A binder for this site on Lgg-1, an Atg8-family autophagy protein, had to pair with an exposed strand, cover the hydrophobic side chains beside it, and accommodate a rim rich in lysine and arginine. All structures and binding changes described here were computed, and none was confirmed by measurement.

Target: MKWVYKEENNFEKRKAEGDKIRRKYPDRIPVIVEKAPKSRLRDLDKKKYLVPSDLTVGQFYFLIRKRIHLRPEDALFFFVNNVIPQTMTTMGQLYQDHHEEDLFLYIAYSDESVYGA

Starting nanobody: EVQLVESGGGVVQPGGSLRLSCAASGFTFSELLMYWYRQAAGIERELIAAIDDDGRTFYVDSVKGRFTISRDNSENTMYLQMNSLRAEDTGLYYCATIVLTDDSHVERYWGQGTLVTVSS

This is the structural model for those sequences.
Amino acid sequence: MKWVYKEENNFEKRKAEGDKIRRKYPDRIPVIVEKAPKSRLRDLDKKKYLVPSDLTVGQFYFLIRKRIHLRPEDALFFFVNNVIPQTMTTMGQLYQDHHEEDLFLYIAYSDESVYGA
Amino acid sequence: EVQLVESGGGVVQPGGSLRLSCAASGFTFSELLMYWYRQAAGIERELIAAIDDDGRTFYVDSVKGRFTISRDNSENTMYLQMNSLRAEDTGLYYCATIVLTDDSHVERYWGQGTLVTVSS
């Protein structure tokens, strides 16, 4: 996936920002959320989010659905490293397993399941 | 400025019923995602039920079919109807909401908790 956040911010800048956030907010998870390129969903107006480490994927999923104005029948899928995370997984667990070297967790969203997950 | 206040906890026998209330102030209640958590002694708080702004509900398996979450937007109040109570339902029950702020922070707000004791 081609992340707009990475195109707009080089690694050194992202790493410095990630370090700052993790020092200032040790119980919070810095997350980058972007629409998958082929998805017909609405883009988010902001890419960078700061979330409690004990927030579940399901809770975050619902917040994003609301922010992009999805109807109840509309499909939404999250992808972390091309895999759909389980709804009861916490953002802290997801971060521990999947954060990048710049200390951000990257989540893509789409209206389609790419691999039938 | 914002506040959640639970009420309705008490002591009941196994098989009994209780109705918990959560009054919200300082929020636009009709827009909130509302949650019930419970905490038994020595255990982390666990999510047990949720209700969205459209009234759709979620329950964990241990309470499904026995507990009913609901909301009354005109009263700024969420409810938890608890039926067929068991000893393992004993604990502090908290209402909560989760808000995504304008600066993209996710903030969680808690009430003070109301105690439910199920004992023979």
């Amino acid at each position: 996936m081609k992340w707009v956040y990475k195109e707009e911010n080089n690694f050194e800048k992202r790493k410095a920002e990630g370090d700052k956030i993790r020092r200032k907010y040790p119980d919070r998870i810095p997350v980058i959320v972007e629409k998958a390129p082929k998805s017909r969903l609405r883009d988010l107006d902001k890419k960078k989010y700061l979330v409690p480490s004990d927030l579940t994927v399901g809770q975050f999923y619902f917040l994003i659905r609301k922010r992009i104005h999805l109807r109840p029948e509309d499909a939404l899928f999250f992808f972390v490293n091309n895999v759909i995370p389980q709804t009861m997984t916490t953002m802290g667990q997801l971060y521990q397993d999947h954060h990048e070297e710049d200390l951000f967790l990257y989540i893509a969203y789409s209206d389609e399941s790419v691999y039938g997950a | 400025e914002v506040q959640l206040v639970e009420s309705g906890g008490g002591v009941v026998q196994p098989g009994g019923s209780l109705r918990l209330s959560c009054a919200a102030s300082g929020f636009t209640f009709s827009e909130l995602l509302m949650y019930w958590y419970r905490q038994a002694a020595g255990i982390e708080r666990e999510l047990i039920a949720a209700i969205d702004d459209d009234g759709r509900t979620f329950y964990v398996d241990s309470v499904k079919g026995r507990f009913t979450i609901s909301r009354d937007n005109s009263e700024n109040t969420m409810y938890l109807q608890m039926n067929s109570l068991r000893a393992e339902d004993t604990g502090l029950y908290y209402c909560a909401t989760i808000v995504l702020t304008d600066d993209s922070h996710v903030e969680r707000y808690w009430g003070q908790g109301t105690l439910v004791t199920v004992s023979s």

Numbering is sequential along each chain. In the starting model, CDR3 residues S104 and V106 paired backbone to backbone with target L50, while CDR1 and CDR2 met the target helix carrying F62 and K66. Each trial modified the best design so far, the incumbent, and only improvements were carried forward.

## Trial 1: E31D and S104P

After E31D and S104P, predicted affinity was lower. Binder D31 retained a backbone hydrogen bond to target K66, and the proline kept the strand pairing while adding contact with target K46. However, hydrogen bonds from binder D102 to target K46 and binder R108 to target Q59 disappeared, possibly outweighing the gains.

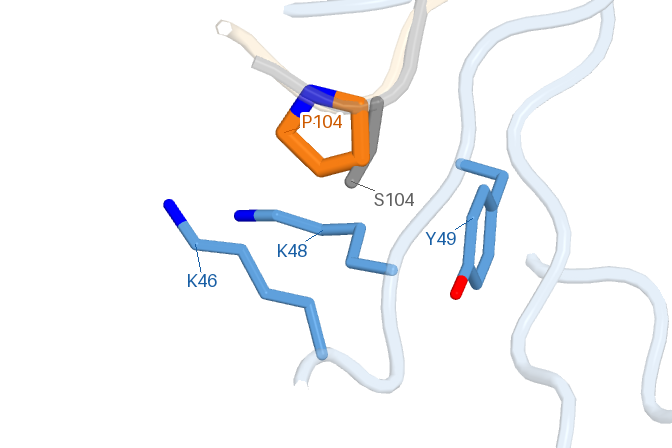
S104P near target K46, K48 and Y49, with the old side chain gray, the new one orange and target residues blue. In every panel, a dashed line is a polar contact in that particular model; the description keeps to bonds found in a majority of the models.

## Trial 2: D53E and S104Y

The D53E, S104Y form was predicted to perform worse than the incumbent. The tyrosine gained hydrogen bonds to target D45 and R67, but lengthening binder residue 53 broke its salt bridge with target K66. Conserving a charge did not conserve its interaction.

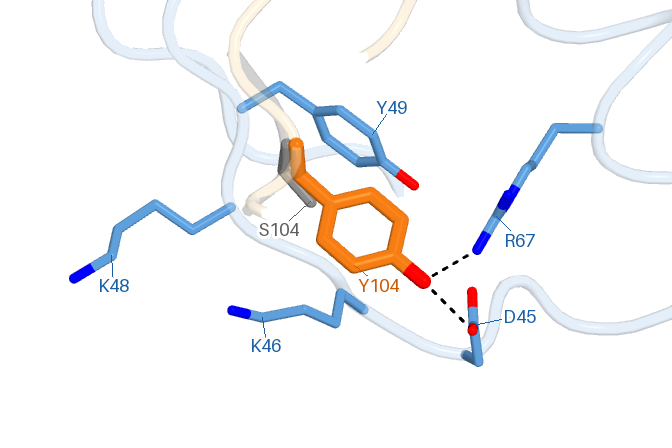
S104Y beside target D45, K46, K48, Y49 and R67.

## Trial 3: T101G and S104I

With T101G and S104I in place, the modelled binder held the target more loosely. The glycine gave up a marginal contact with target R67, and the isoleucine lay against target K48 and L50 instead of Y49. Binder V106 also left target L55, suggesting a disturbance along the loop.

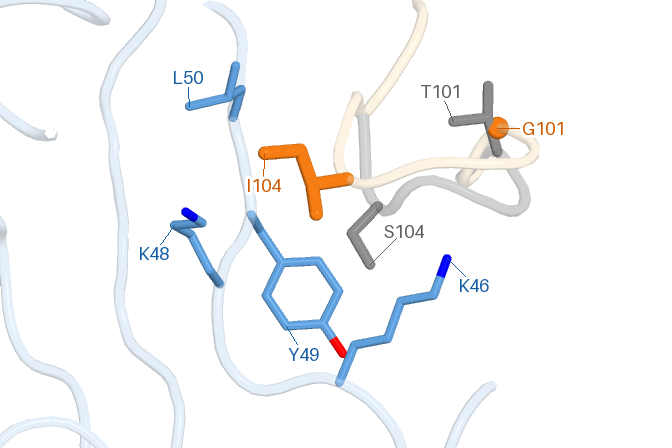
S104I and T101G with target K46, K48, Y49 and L50.

## Trial 4: R108F

R108F was a winner for predicted binding and became the incumbent. Arginine had made a salt bridge with target D54 and a hydrogen bond to Q59, whereas phenylalanine rested against both, plus target P52 and L55. Covering this partly nonpolar patch was apparently worth more than polar bonds that compete with water.

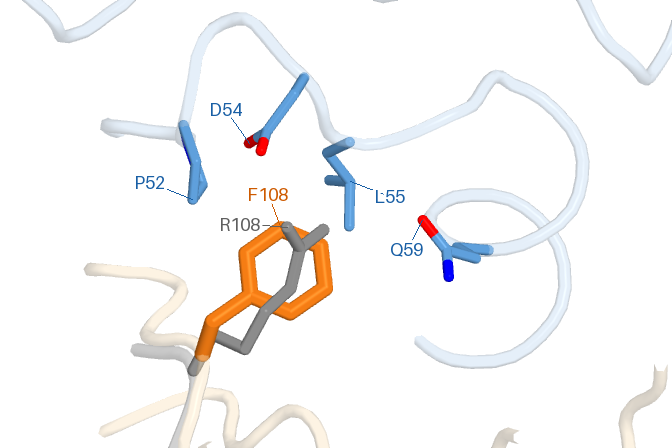
R108F among target P52, D54, L55 and Q59.

## Trial 5: H105W and F108T

When H105W and F108T were applied, binding was expected to weaken greatly. Binder H105 had touched target Y25 and L50, and F108 had covered the patch around target L55. The variant could not be placed reliably, so no new contacts could explain the loss.

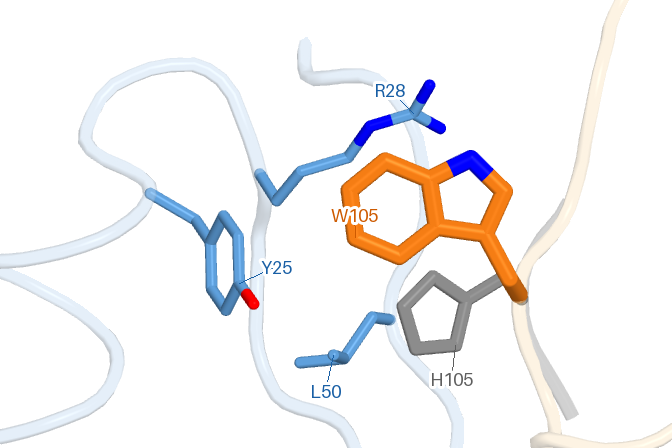
H105W near target Y25, R28 and L50.

## Trial 6: I98L and S104I

After I98L and S104I, computed affinity fell. The leucine kept target L55 but lost Q59 and L63, while residue 104 kept its strand pairing but left target Y49. As in the earlier S104I variant, binder V106 lost target L55, hinting that isoleucine unsettled the loop.

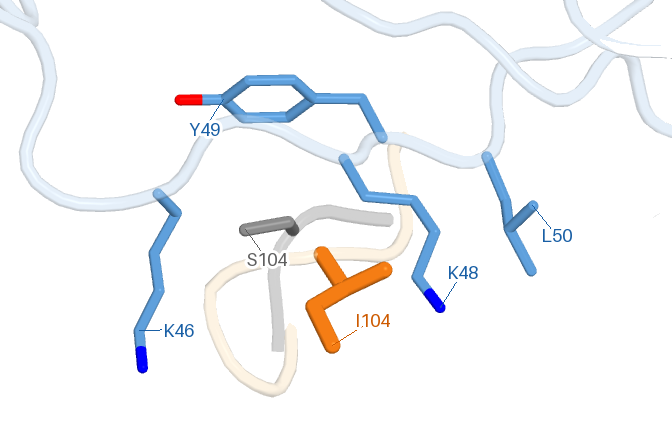
S104I beside target K46, K48, Y49 and L50.

## Trial 7: L33Y and F108H

The L33Y, F108H form performed far worse than the incumbent in the predictions. Tyrosine touched target F62 as leucine had. Histidine gained a hydrogen bond to target D54 but no longer covered L55 and Q59, a plausible cause that this pair did not isolate.

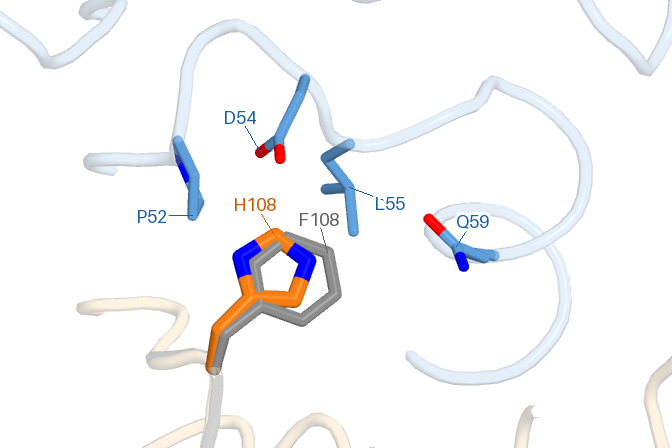
F108H among target P52, D54, L55 and Q59.

## Trial 8: H105M

With H105M in place, the nanobody was predicted to bind about as before, so the incumbent stayed. Methionine lay against target Y25 and L50 just as histidine had, suggesting that this contact did not require a ring.

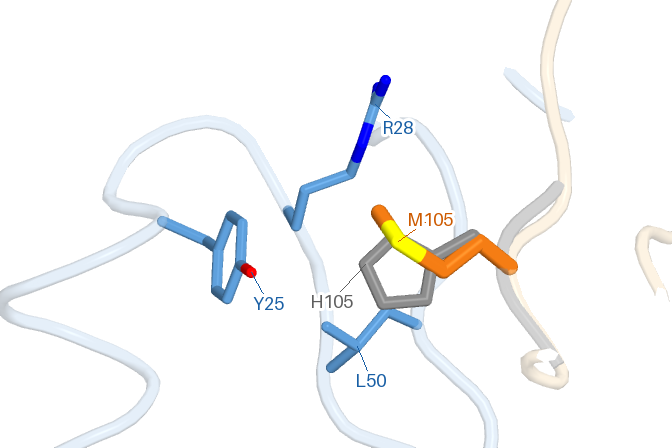
H105M near target Y25, R28 and L50.

## Trial 9: I98V and S104G

The I98V, S104G pair came out ahead in predicted binding, and both mutations were kept. Valine lost target Q59, and glycine lost target Y49 while preserving the strand pairing. Meanwhile, binder L100 reached target L63. Smaller side chains may have let the loop settle more comfortably.

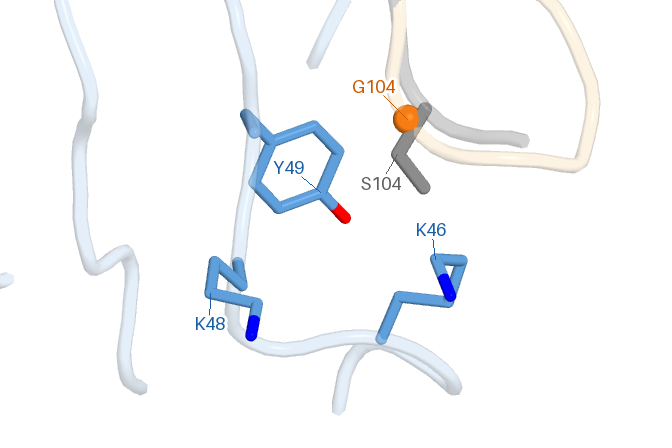
S104G beside target K46, K48 and Y49.

## Trial 10: G104A

When G104A was applied, modelled binding persisted essentially unchanged, and glycine stayed. The added methyl group touched target K46 and Y49, and the backbone still bonded to target L50. Extra contact here brought no evident benefit.

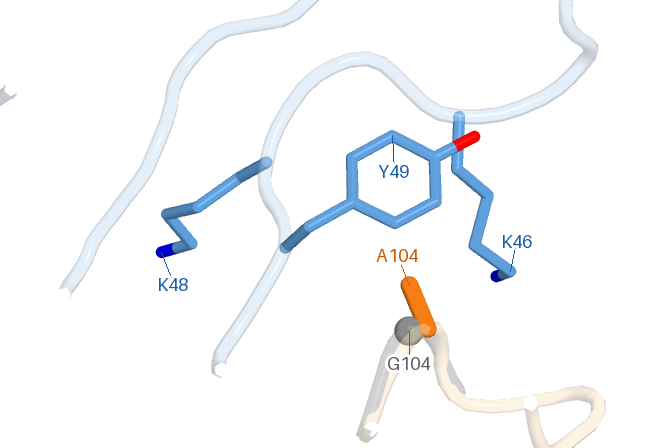
G104A beside target K46, K48 and Y49.

## Trial 11: L33D and D52P

After L33D and D52P, predicted affinity was higher, giving a new incumbent. Binder L33 had leaned on target F62 and K66, and aspartate instead formed a salt bridge with that lysine. The proline settled against target F62, which binder D52 had only grazed. The mutations may have cooperated, one matching the charge and the other covering the ring.

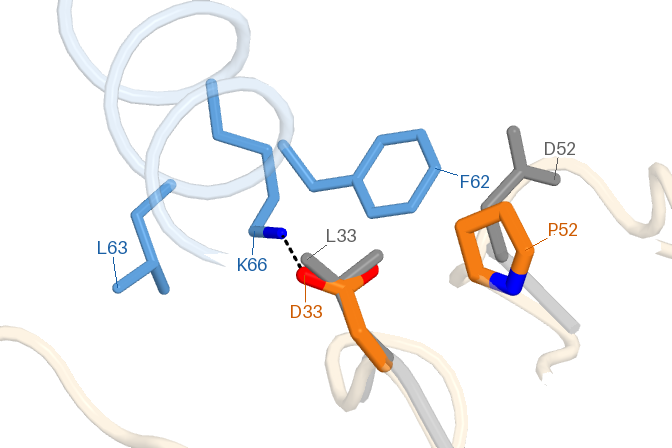
L33D and D52P with target F62, L63 and K66.

## Trial 12: T101W and H105M

The T101W, H105M form was computed to be on a par with the incumbent and was not kept. Methionine again preserved contact with target Y25 and L50. Tryptophan merely brushed target R67, losing threonine's backbone hydrogen bond to it without apparent net cost.

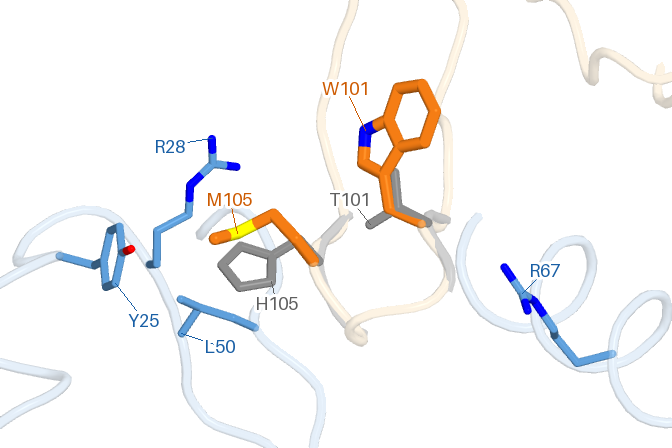
H105M and T101W with target Y25, R28, L50 and R67.

## Trial 13: Y35T and G104P

With Y35T and G104P in place, the nanobody was predicted to bind far more loosely. Threonine scarcely reached target Q59, where tyrosine had rested. Proline added contacts with target K46 and Y49, but target R67 lost its hydrogen bond with binder L100 and its salt bridge with binder D102. Either mutation could have been responsible.

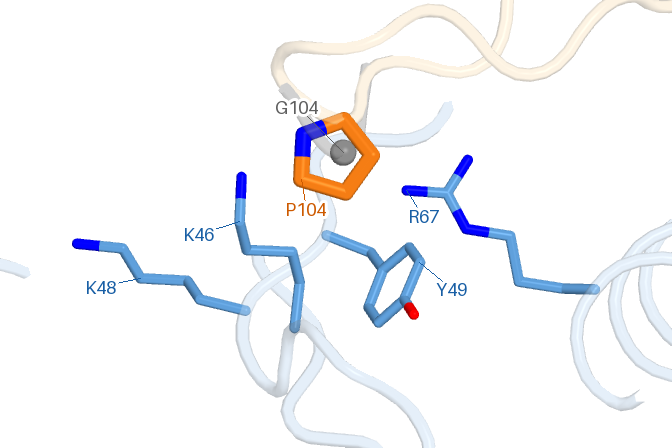
G104P near target K46, K48, Y49 and R67.

## Trial 14: V98I

V98I was neutral for predicted binding, so valine stayed. In the incumbent, valine touched only target L55, and isoleucine added Q59 and L63. Since this reversal changed little, S104G probably supplied the gain in trial 9, although the surrounding design had since changed.

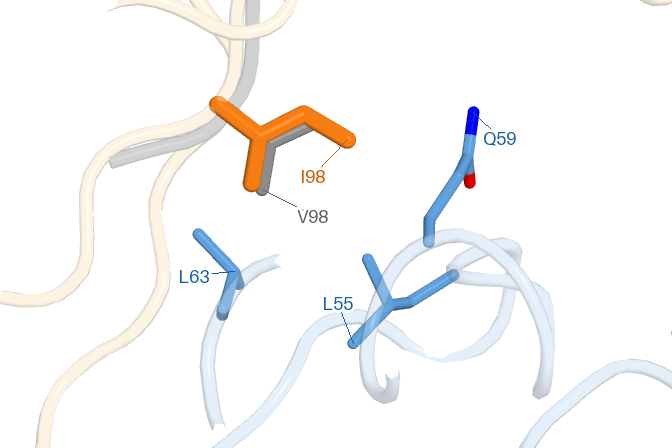
V98I among target L55, Q59 and L63.

## Trial 15: D102W and V106F

When D102W and V106F were applied, binding was expected to weaken. Tryptophan forfeited the salt bridge with target R67 and found no stable partner. Phenylalanine reached target Y49 and F60 but gave up P52, L55 and a backbone hydrogen bond to R28. The added bulk seemed a poor trade.

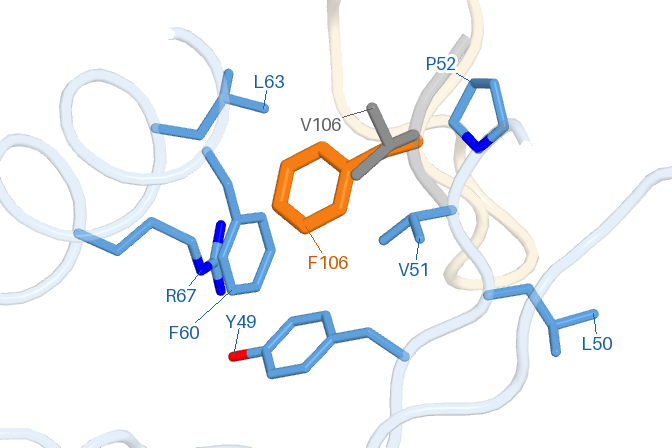
V106F among target Y49, L50, V51, P52, F60, L63 and R67.

## Trial 16: E31D and T101E

After E31D and T101E, predicted affinity was about the same, and neither was kept. Either acid at binder position 31 only skimmed target K66. Binder E101 lost the backbone hydrogen bond to target R67 and formed no salt bridge, despite the opposite charges.

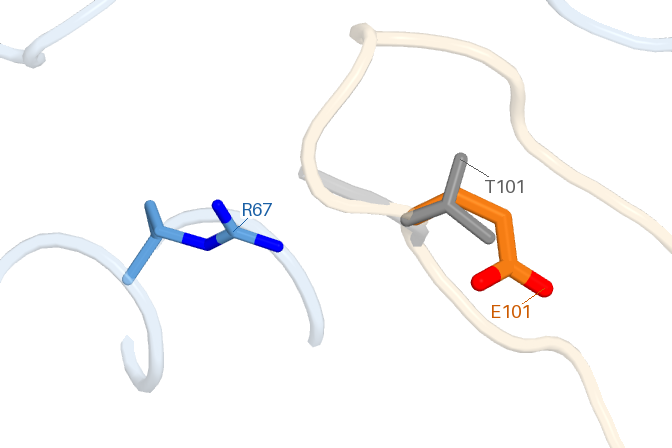
T101E beside target R67.

## What the target wanted

The best design carried L33D, D52P, I98V, S104G and R108F. It was predicted to bind far better than the start, with a confidently modelled interface.

Final nanobody: EVQLVESGGGVVQPGGSLRLSCAASGFTFSELDMYWYRQAAGIERELIAAIPDDGRTFYVDSVKGRFTISRDNSENTMYLQMNSLRAEDTGLYYCATVVLTDDGHVEFYWGQGTLVTVSS

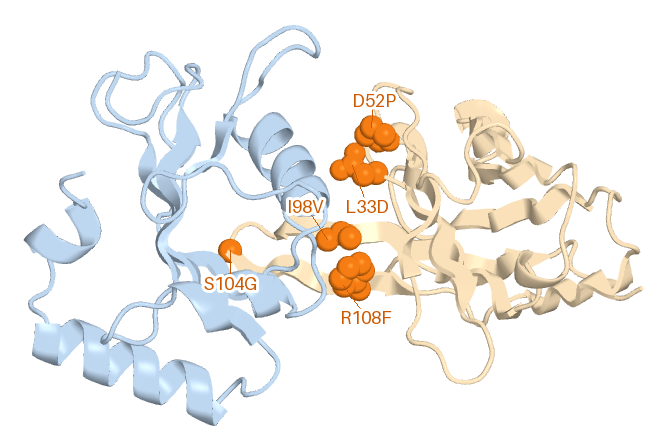
The final complex, with the target pale blue, the binder pale orange and side chains that differ from the start as orange spheres.

The predictions favored a CDR3 that paired with target L50 through binder positions 104 and 106, with glycine or alanine at the first and valine retained at the second. The clearest single preference was phenylalanine at binder 108, covering target P52 and L55. Along the target helix, the favored design set aspartates 33 and 102 against target K66 and R67, proline 52 against target F62, and tyrosine 35 against target Q59. Binder position 98 accepted valine or isoleucine, and 105 histidine or methionine.

The predictions disfavored designs with proline or bulky residues at binder 104, polar residues at 108, threonine at 35, or large aromatics at 102 and 106, although most of that evidence came from paired mutations.